The target is a phosphohistidine phosphatase from Micrococcales, possibly a single domain of it.

Target sequence: MTRTLVLVRHARTEQGNAGGDHARELLPEGRREAAAAGRWLVQEVGAPGLALVSSAVRAGQTWAGMADAGGLGEVEVWSDRRLYNAEPWVLLEAVREVPEAVSTVVLVAHSPGVPALAAGLADEEASDGAAFTRLRQGFGTSTCAVLEHEGDWADLGEGSARLLTVASPRAQE

Starting nanobody, numbered sequentially along the chain: QVQLQESGGGLVQPGGSLRLSCAASGTISRFYKMGWYRQAPGKERELVASIYGNALPDYAESVEGRFTISRDNVKNTLYLQMNSLKPEDTAMYYCRDDYTGSWGQGTQVTVSS

The two are predicted to dock like this:
Amino acid sequence: MTRTLVLVRHARTEQGNAGGDHARELLPEGRREAAAAGRWLVQEVGAPGLALVSSAVRAGQTWAGMADAGGLGEVEVWSDRRLYNAEPWVLLEAVREVPEAVSTVVLVAHSPGVPALAAGLADEEASDGAAFTRLRQGFGTSTCAVLEHEGDWADLGEGSARLLTVASPRAQE
Amino acid sequence: QVQLQESGGGLVQPGGSLRLSCAASGTISRFYKMGWYRQAPGKERELVASIYGNALPDYAESVEGRFTISRDNVKNTLYLQMNSLKPEDTAMYYCRDDYTGSWGQGTQVTVSS
């Protein structure tokens, strides 16, 4: 069975916040980025069965903006402190815990963990060459990487997926 | 346990190029960084470049634009392409794997006229 993982770096944020890094919020441009990413997600991938979202305010706001714009209000959300500024192996463990009945998962978190996870999961030979090149060049805010894995979430690992797309949906309507 | 073996060092004229290799035997992880460090005589070991899987390279300011790090996940080999070499690049170069904390034994790079 094909399982689809969409990895999203949170949208553009303010540089600091009196409440600390965890409390940093999206800028108006970031809210527009999130909306564009949500519409893009539905159009290119479809509705996910589950969203794994870092507990950081900016990550929650990114998913909220995506969900509002994409009509994804019914999607189950797991807000998880482990995903906050997490290393790629921590993100991987979280994805491996997803129920096997879920076929499409979106994970909203941070750089460099998100793009590093994408790079580690992708079988470069089986992946889209342009997508892999784009991944190497950088992973801006609201950038989405789409990976496909043939098998169980529990078996997701190094080189087990194909990187299909890396896109930075624009804030235009 | 992993063993790391560097190769490709040598003597080269200023402006020349070298390609360093670091072959890993044993288990390494794409989800952890690998990197190149160098130590010149009388100086502390310093990070030169690092990379996750085969993406997100990061470089010391002194080598940016001249050096390129890459990683072949099939061969479990880390590379450092060193172009436009300068005398100040002279050092022992070491490979490190952050997953195991292992270091190689080093390969000498000497840049002199």
């Amino acid at each position: 069975m094909t399982r689809t993982l969409v990895l999203v770096r949170h949208a553009r944020t303010e540089q600091g916040n009196a409440g600390g890094d965890h409390a940093r919020e999206l800028l108006p441009e970031g809210r527009r980025e999130a909306a564009a990413a949500g519409r893009w997600l539905v159009q290119e991938v479809g509705a996910p069965g589950l969203a794994l979202v870092s507990s950081a305010v900016r990550a929650g706001q990114t998913w909220a903006g995506m969900a509002d714009a994409g009509g994804l209000g019914e999607v189950e959300v797991w807000s998880d402190r482990r995903l906050y500024n997490a290393e790629p192996w921590v993100l991987l463990e979280a994805v491996r815990e997803v129920p096997e009945a879920v076929s499409t998962v979106v994970l909203v978190a941070h750089s460099p963990g998100v793009p590093a996870l994408a790079a580690g999961l992708a079988d470069e030979e089986a992946s889209d060459g342009a997508a892999f090149t784009r991944l190497r060049q950088g992973f801006g805010t609201s950038t989405c990487a789409v990976l496909e894995h043939e098998g169980d979430w529990a078996d997701l690992g190094e080189g087990s997926a194909r990187l299909l797309t890396v896109a930075s949906p624009r804030a235009q309507e | 346990q992993v063993q790391l073996q560097e190769s490709g060092g040598g003597l080269v004229q200023p402006g020349g190029s070298l390609r360093l290799s670091c072959a890993a035997s044993g288990t390494i992880s794409r989800f952890y960084k690998m990197g190149w460090y160098r130590q010149a005589p009388g100086k502390e070991r310093e990070l030169v470049a690092s990379i996750y899987g085969n993406a997100l390279p990061d470089y010391a300011e002194s080598v940016e634009g001249r050096f390129t790090i890459s990683r072949d996940n099939v061969k479990n080999t880390l590379y450092l392409q060193m172009n436009s070499l300068k005398p100040e690049d002279t050092a022992m170069y070491y490979c490190r794997d952050d997953y195991t904390g292992s270091w190689g034994q080093g390969t000498q790079v000497t840049v002199s006229s």

All structures and outcomes here are computed predictions, not assay results.

Step 1 is R30K+F31Y, in the binder's CDR1. Arg30 hydrogen-bonds to the target's backbone at Gly120 and Ala122, and through its own backbone to Glu158. Phe31 sits in a largely hydrophobic target patch including Pro88, Trp89, Leu92, Leu117 and Leu121. Computed against the starting design, the pair is strongly negative for binding. No reliable complex emerges. Burying a hydroxyl may be costly, but the lysine's effect cannot be separated.

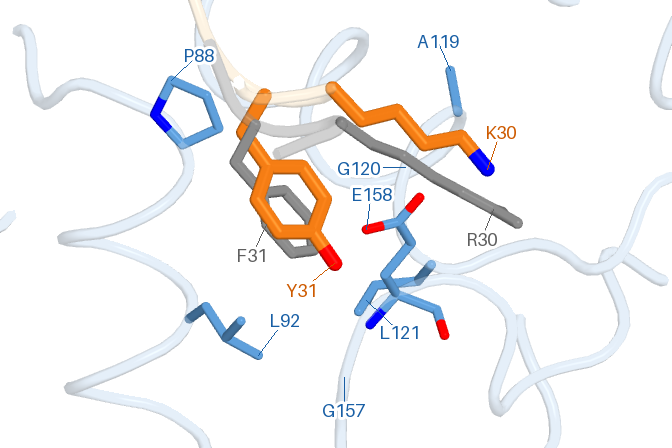
F31Y+R30K, with old side chains gray, new ones orange and target residues blue, including Pro88, Leu92, Gly120 and Glu158. Dashes in these pictures mark polar contacts in a single prediction; the text goes by what most predictions agree on, which may be fewer bonds.

Step 2, R30W+F31P, replaces the same hydrogen-bonding arginine and hydrophobic ring. Against the target, this variant is predicted to perform far worse than the start, and its placement is uncertain. Proline may distort the loop and underfill the patch, though the bulky tryptophan could also contribute.

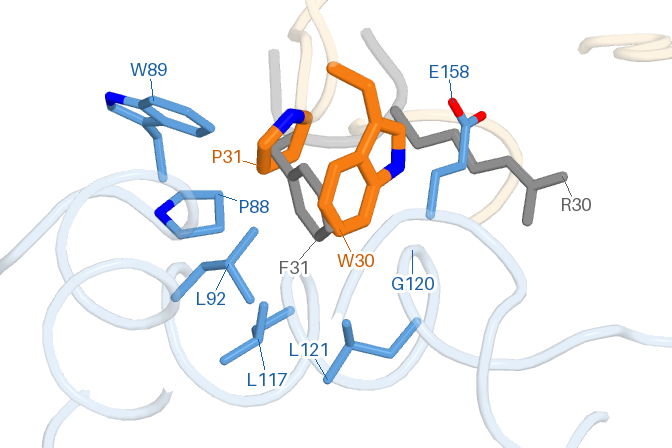
R30W+F31P near target Trp89, Leu117, Gly120 and Glu158.

Step 3, I28N+N54E, changes peripheral binder residues: Ile28 grazes target Glu158, while Asn54 in CDR2 brushes target Glu124, Phe132 and Arg136. The prediction flags it as probably much looser than the start, with no dependable binding geometry. Such faint original contacts do not explain so large a loss.

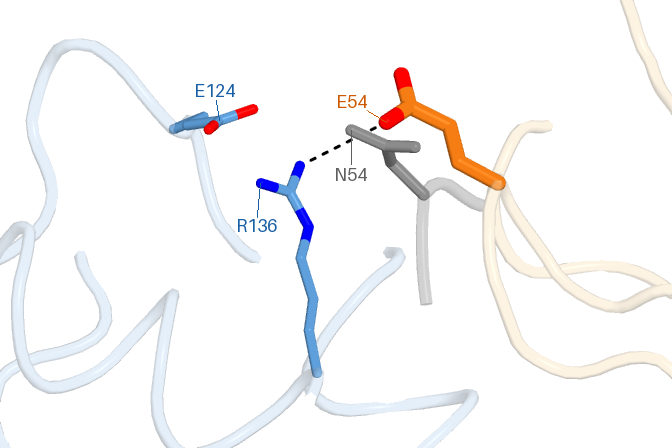
N54E with target Glu124 and Arg136.

Step 4 is R30K+L56T. Binder Arg30 bonds to the target's backbone, and Leu56 rests on the target's helical Pro112, Pro115 and Ala116. This form is expected to grip far less tightly than the start, and no clear bound arrangement appears. Lysine may suit the site poorly, or threonine may be too polar for that nonpolar surface.

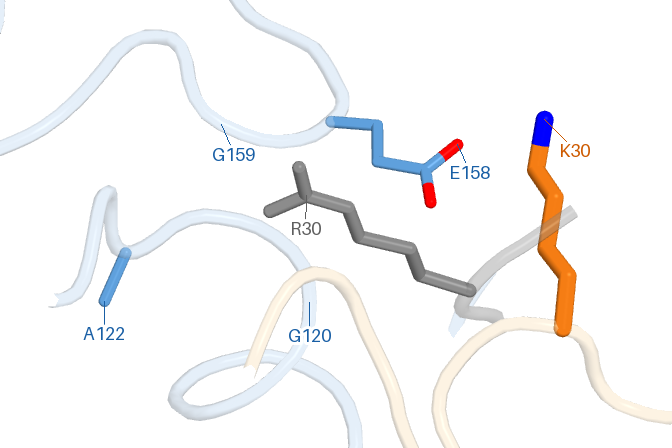
R30K beside target Gly120, Ala122 and Glu158.

Step 5 is F31L+A55I. Binder Phe31 fills the hydrophobic patch, while Ala55 touches only target Arg136. Computed against the start, the pair is positive for binding and becomes the best design so far. Leu31 retains target Pro88, Trp89, Leu117, Gly120 and Glu158, and Ile55 reaches target Ala119 and Leu135 as well as Arg136. Leucine apparently suffices in the patch while isoleucine adds hydrophobic contact, but neither is tested alone.

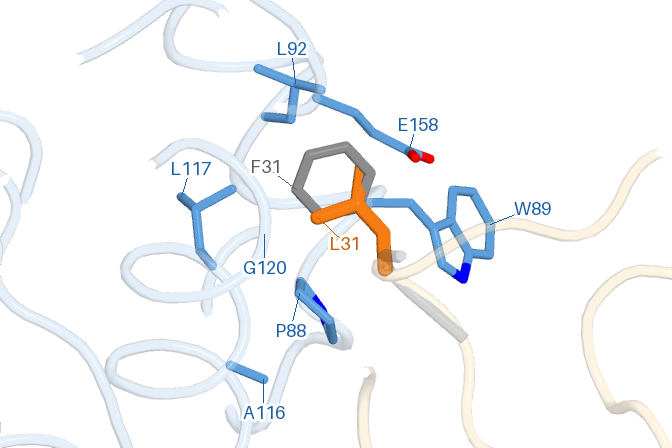
F31L among target Pro88, Trp89, Leu117 and Gly120.

Step 6 adds Y52N+N54W. Binder Tyr52 hydrogen-bonds to target Glu87 and lies against Pro88, Pro112 and Ala116; Asn54 makes only glancing contacts. The variant is predicted to perform far worse than the best design so far and cannot be reliably placed. Asparagine probably cannot replace the ring's packing and reach, and tryptophan may crowd the rim.

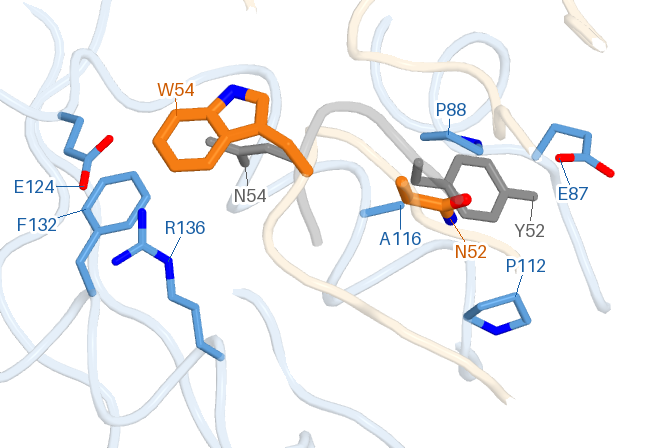
Y52N+N54W with target Glu87, Pro112, Phe132 and Arg136.

Step 7 is I55G+L56I. Binder Ile55 meets target Ala119, Leu135 and Arg136, and Leu56 covers target Pro112, Pro115 and Ala116. Modelling flags the pair as probably much looser than the best design so far, leaving the complex unresolved. Glycine removes a packing side chain and may loosen CDR2, while isoleucine's shape may fit poorly next door.

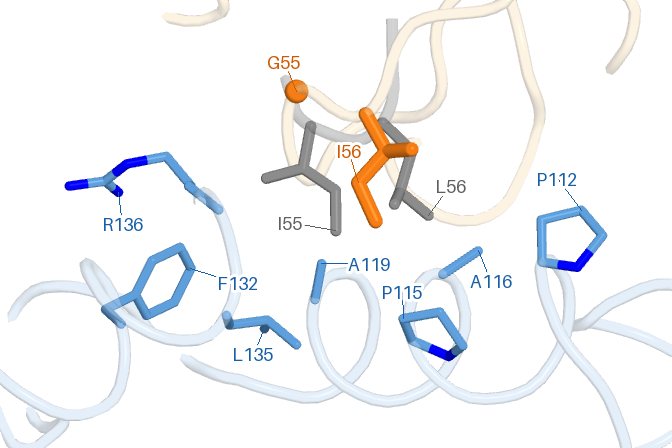
L56I+I55G near target Pro112, Pro115, Ala119 and Leu135.

Step 8 is S29F+R30P+L56F. Binder Ser29 hydrogen-bonds to target Glu158, Arg30 now also forms a salt bridge with it, and Leu56 lies on the Pro112 helix of the target. This form is predicted to grip far less tightly than the best design so far. Phe29 and Pro30 merely rest against Glu158, while Phe56 trades target Pro112 for Leu135. Lost polar bonds are a likely cause: phenylalanine has no hydroxyl, and proline has no backbone NH to donate.

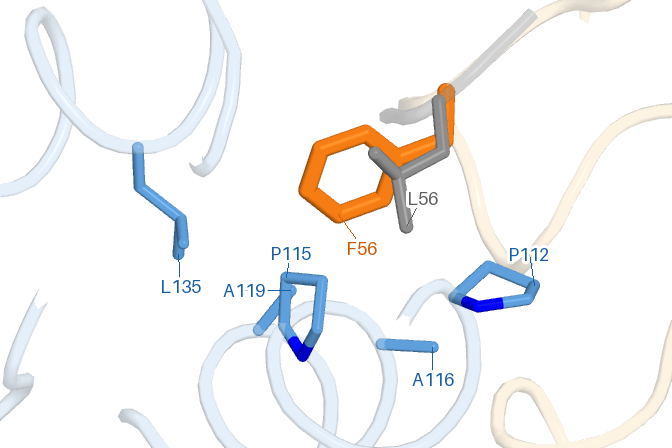
L56F with target Pro112, Pro115, Ala116 and Leu135.

Step 9, R30K+L31Y, replaces the binder arginine paired with target Glu158 and the leucine against target Trp89 and Leu117. Computed against the best design so far, it is strongly negative for binding, with no trustworthy placement. These are the side chains of step 1, so binder Ile55 evidently does not rescue the combination.

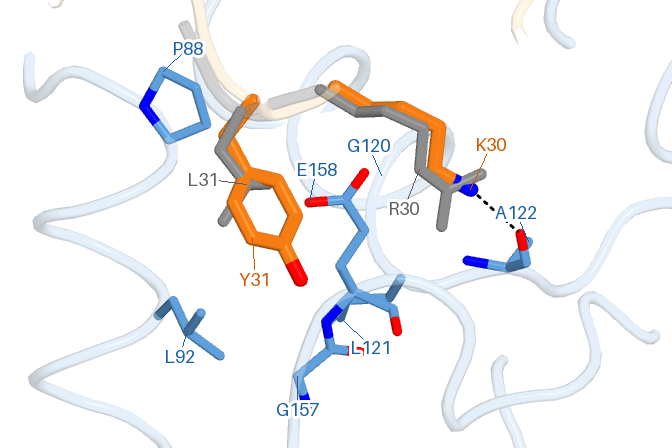
L31Y+R30K beside target Pro88, Leu92, Gly120 and Glu158.

Step 10 is L31M+Y32F+L56I. Binder Leu31 occupies the hydrophobic patch, Tyr32 both touches and hydrogen-bonds to target Trp89, and Leu56 covers the target helix. The variant is predicted to perform worse than the best design so far. Met31 gains target Leu121 but loses Pro88 and Trp89, Phe32 keeps its packing without the hydrogen bond, and Ile56 loses target Pro112. These small losses may add up.

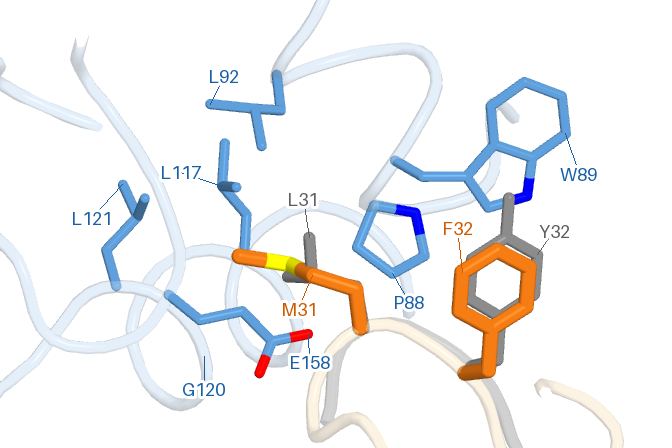
L31M+Y32F among target Pro88, Trp89, Leu117 and Leu121.

Step 11, R30N+N54Y, replaces binder Arg30, bonded to target Gly120, Ala122 and Glu158, and the lightly engaged Asn54. The prediction flags it as probably looser than the best design so far. Asn30 keeps only the backbone bond to Glu158. Tyr54 hydrogen-bonds to target Glu124 and leans on Phe132 and Arg136, gains that seemingly fail to offset the reduced CDR1 contact.

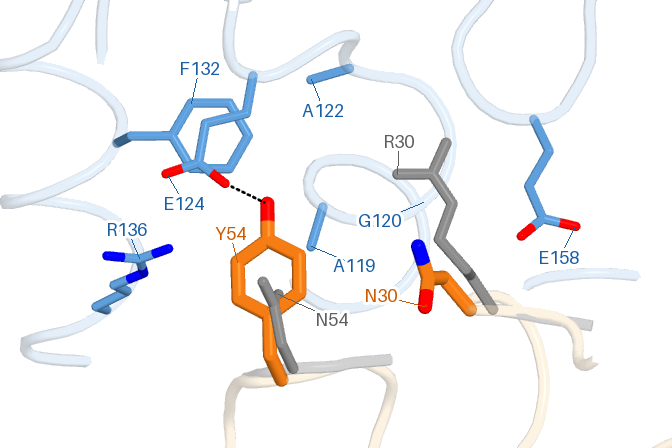
R30N+N54Y with target Gly120, Glu124, Phe132, Arg136 and Glu158.

Step 12 is R30Q+L56V+P57E. Binder Arg30 holds its salt bridge and hydrogen bonds, Leu56 covers the target helix, and Pro57 has no lasting contact. This form is predicted to grip more tightly and becomes the best design so far, with all three mutations carried forward. Gln30 keeps the backbone bond to target Glu158 and lies against it and Gly120, suggesting that reach matters more than charge. Val56 only skims target Pro112, which Glu57 now contacts. Binder Ile55 leaves target Leu135 and Arg136 for Ala116, and binder Asp98 comes near the like-charged target Glu87. CDR2 may be seated better, but the contacts do not clearly explain the gain.

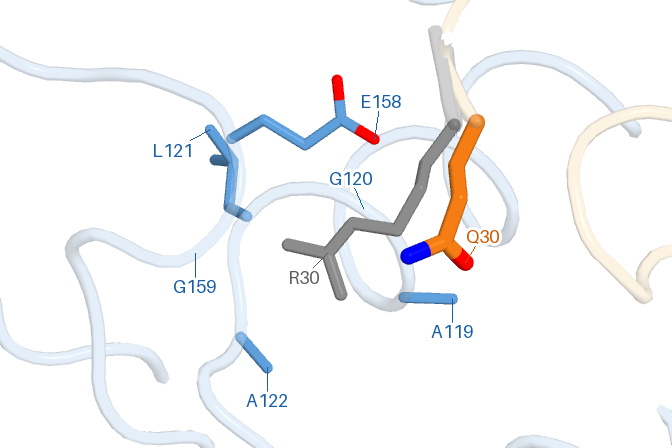
R30Q beside target Gly120, Ala122 and Glu158.

Step 13 is K33Y+V56I. Binder Lys33 has no persistent partner, and Val56 just reaches target Pro112. The variant is predicted to perform far worse than the best design so far, without a credible bound structure. The old contacts offer little explanation, though removing a positive charge near target Glu87 could matter.

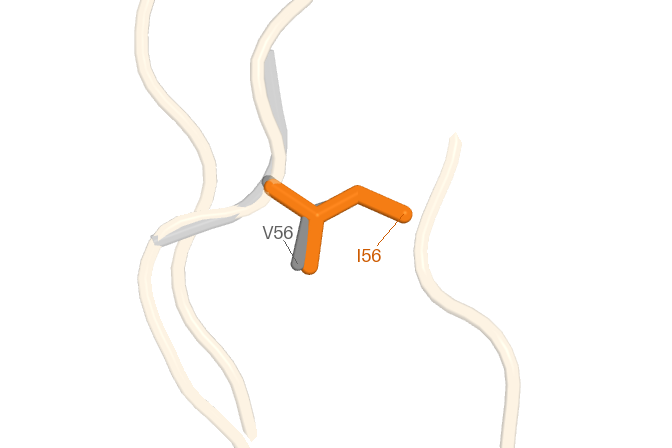
V56I overlaid on the earlier design's pose, with no target residue near enough to draw.

Step 14, K33R+N54T, changes the binder's unengaged Lys33 and Asn54, which grazes target Arg136. Computed against the best design so far, the pair is positive for binding, and both mutations are kept. Arg33 forms a salt bridge with target Glu87, and Thr54 hydrogen-bonds to Arg136. Either could supply the gain, and the arginine may also ease repulsion between Glu87 and binder Asp98.

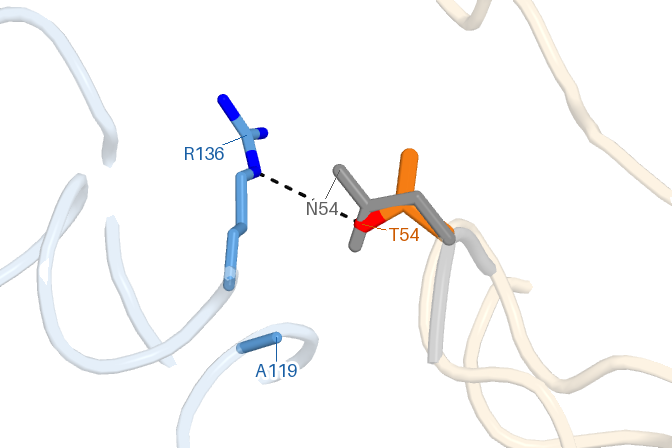
N54T with target Ala119 and Arg136.

Step 15 is S29R+L31I+Y52V. Binder Ser29 bonds to target Glu158, Leu31 touches target Trp89, Leu117 and Gly120, and Tyr52 bonds to target Glu87 while covering Pro88, Pro112 and Ala116. Modelling flags this variant as probably much looser than the best design so far, and its position is unclear. Losing the tyrosine's ring and hydroxyl is a plausible cause, though either CDR1 mutation could contribute.

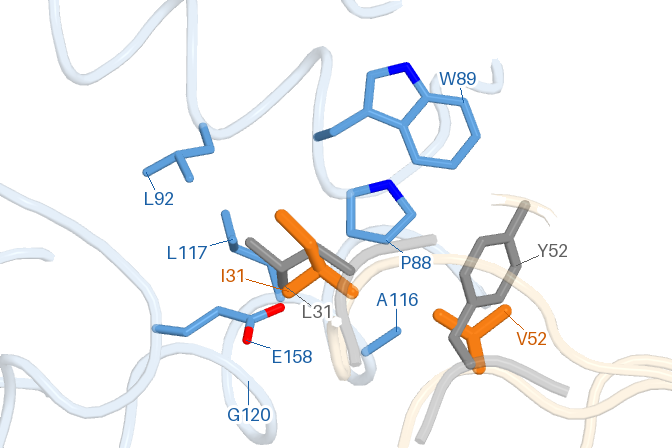
L31I+Y52V near target Pro88, Trp89, Ala116 and Leu117.

The best design overall comes from step 14. It carries R30Q+F31L+K33R+N54T+A55I+L56V+P57E, has a confidently modelled interface and is predicted to bind far better than the start.

Final sequence: QVQLQESGGGLVQPGGSLRLSCAASGTISQLYRMGWYRQAPGKERELVASIYGTIVEDYAESVEGRFTISRDNVKNTLYLQMNSLKPEDTAMYYCRDDYTGSWGQGTQVTVSS

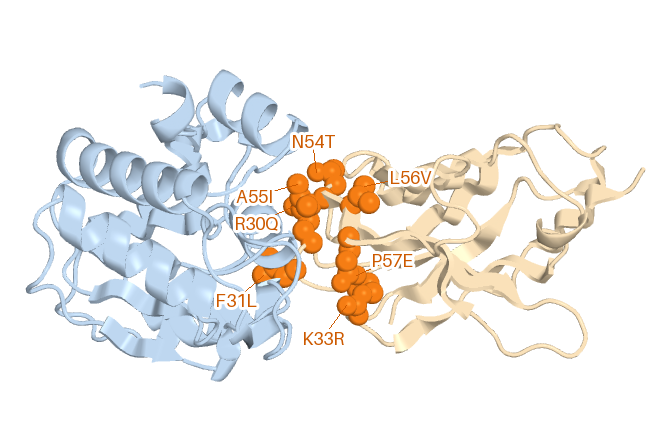
The whole final complex, with the target pale blue, the binder pale orange and side chains that differ from the start as orange spheres.

The predictions favor an interface carried by CDR1 and CDR2, with a hydrophobic center and polar bonds around it. In CDR1, that means Leu31 against target Trp89, Leu117 and Gly120, and Tyr32 on Trp89. Binder Ser29 and the backbone of Gln30 hydrogen-bond to target Glu158, while the long, positive Arg33 pairs with target Glu87. In CDR2, they favor Tyr52 for both its ring and its bond to Glu87, a small polar Thr54 for target Arg136, and a hydrophobic Ile55 on target Pro115, Ala116 and Ala119. A compact Val56 accompanies Glu57 beside target Pro112.

They disfavor binder variants with proline at 30 or 31, lysine at 30, tyrosine at 31, a small residue at 52, glycine at 55 or isoleucine at 56. Every step combines mutations, so these preferences are firmer for the combinations than for any single side chain.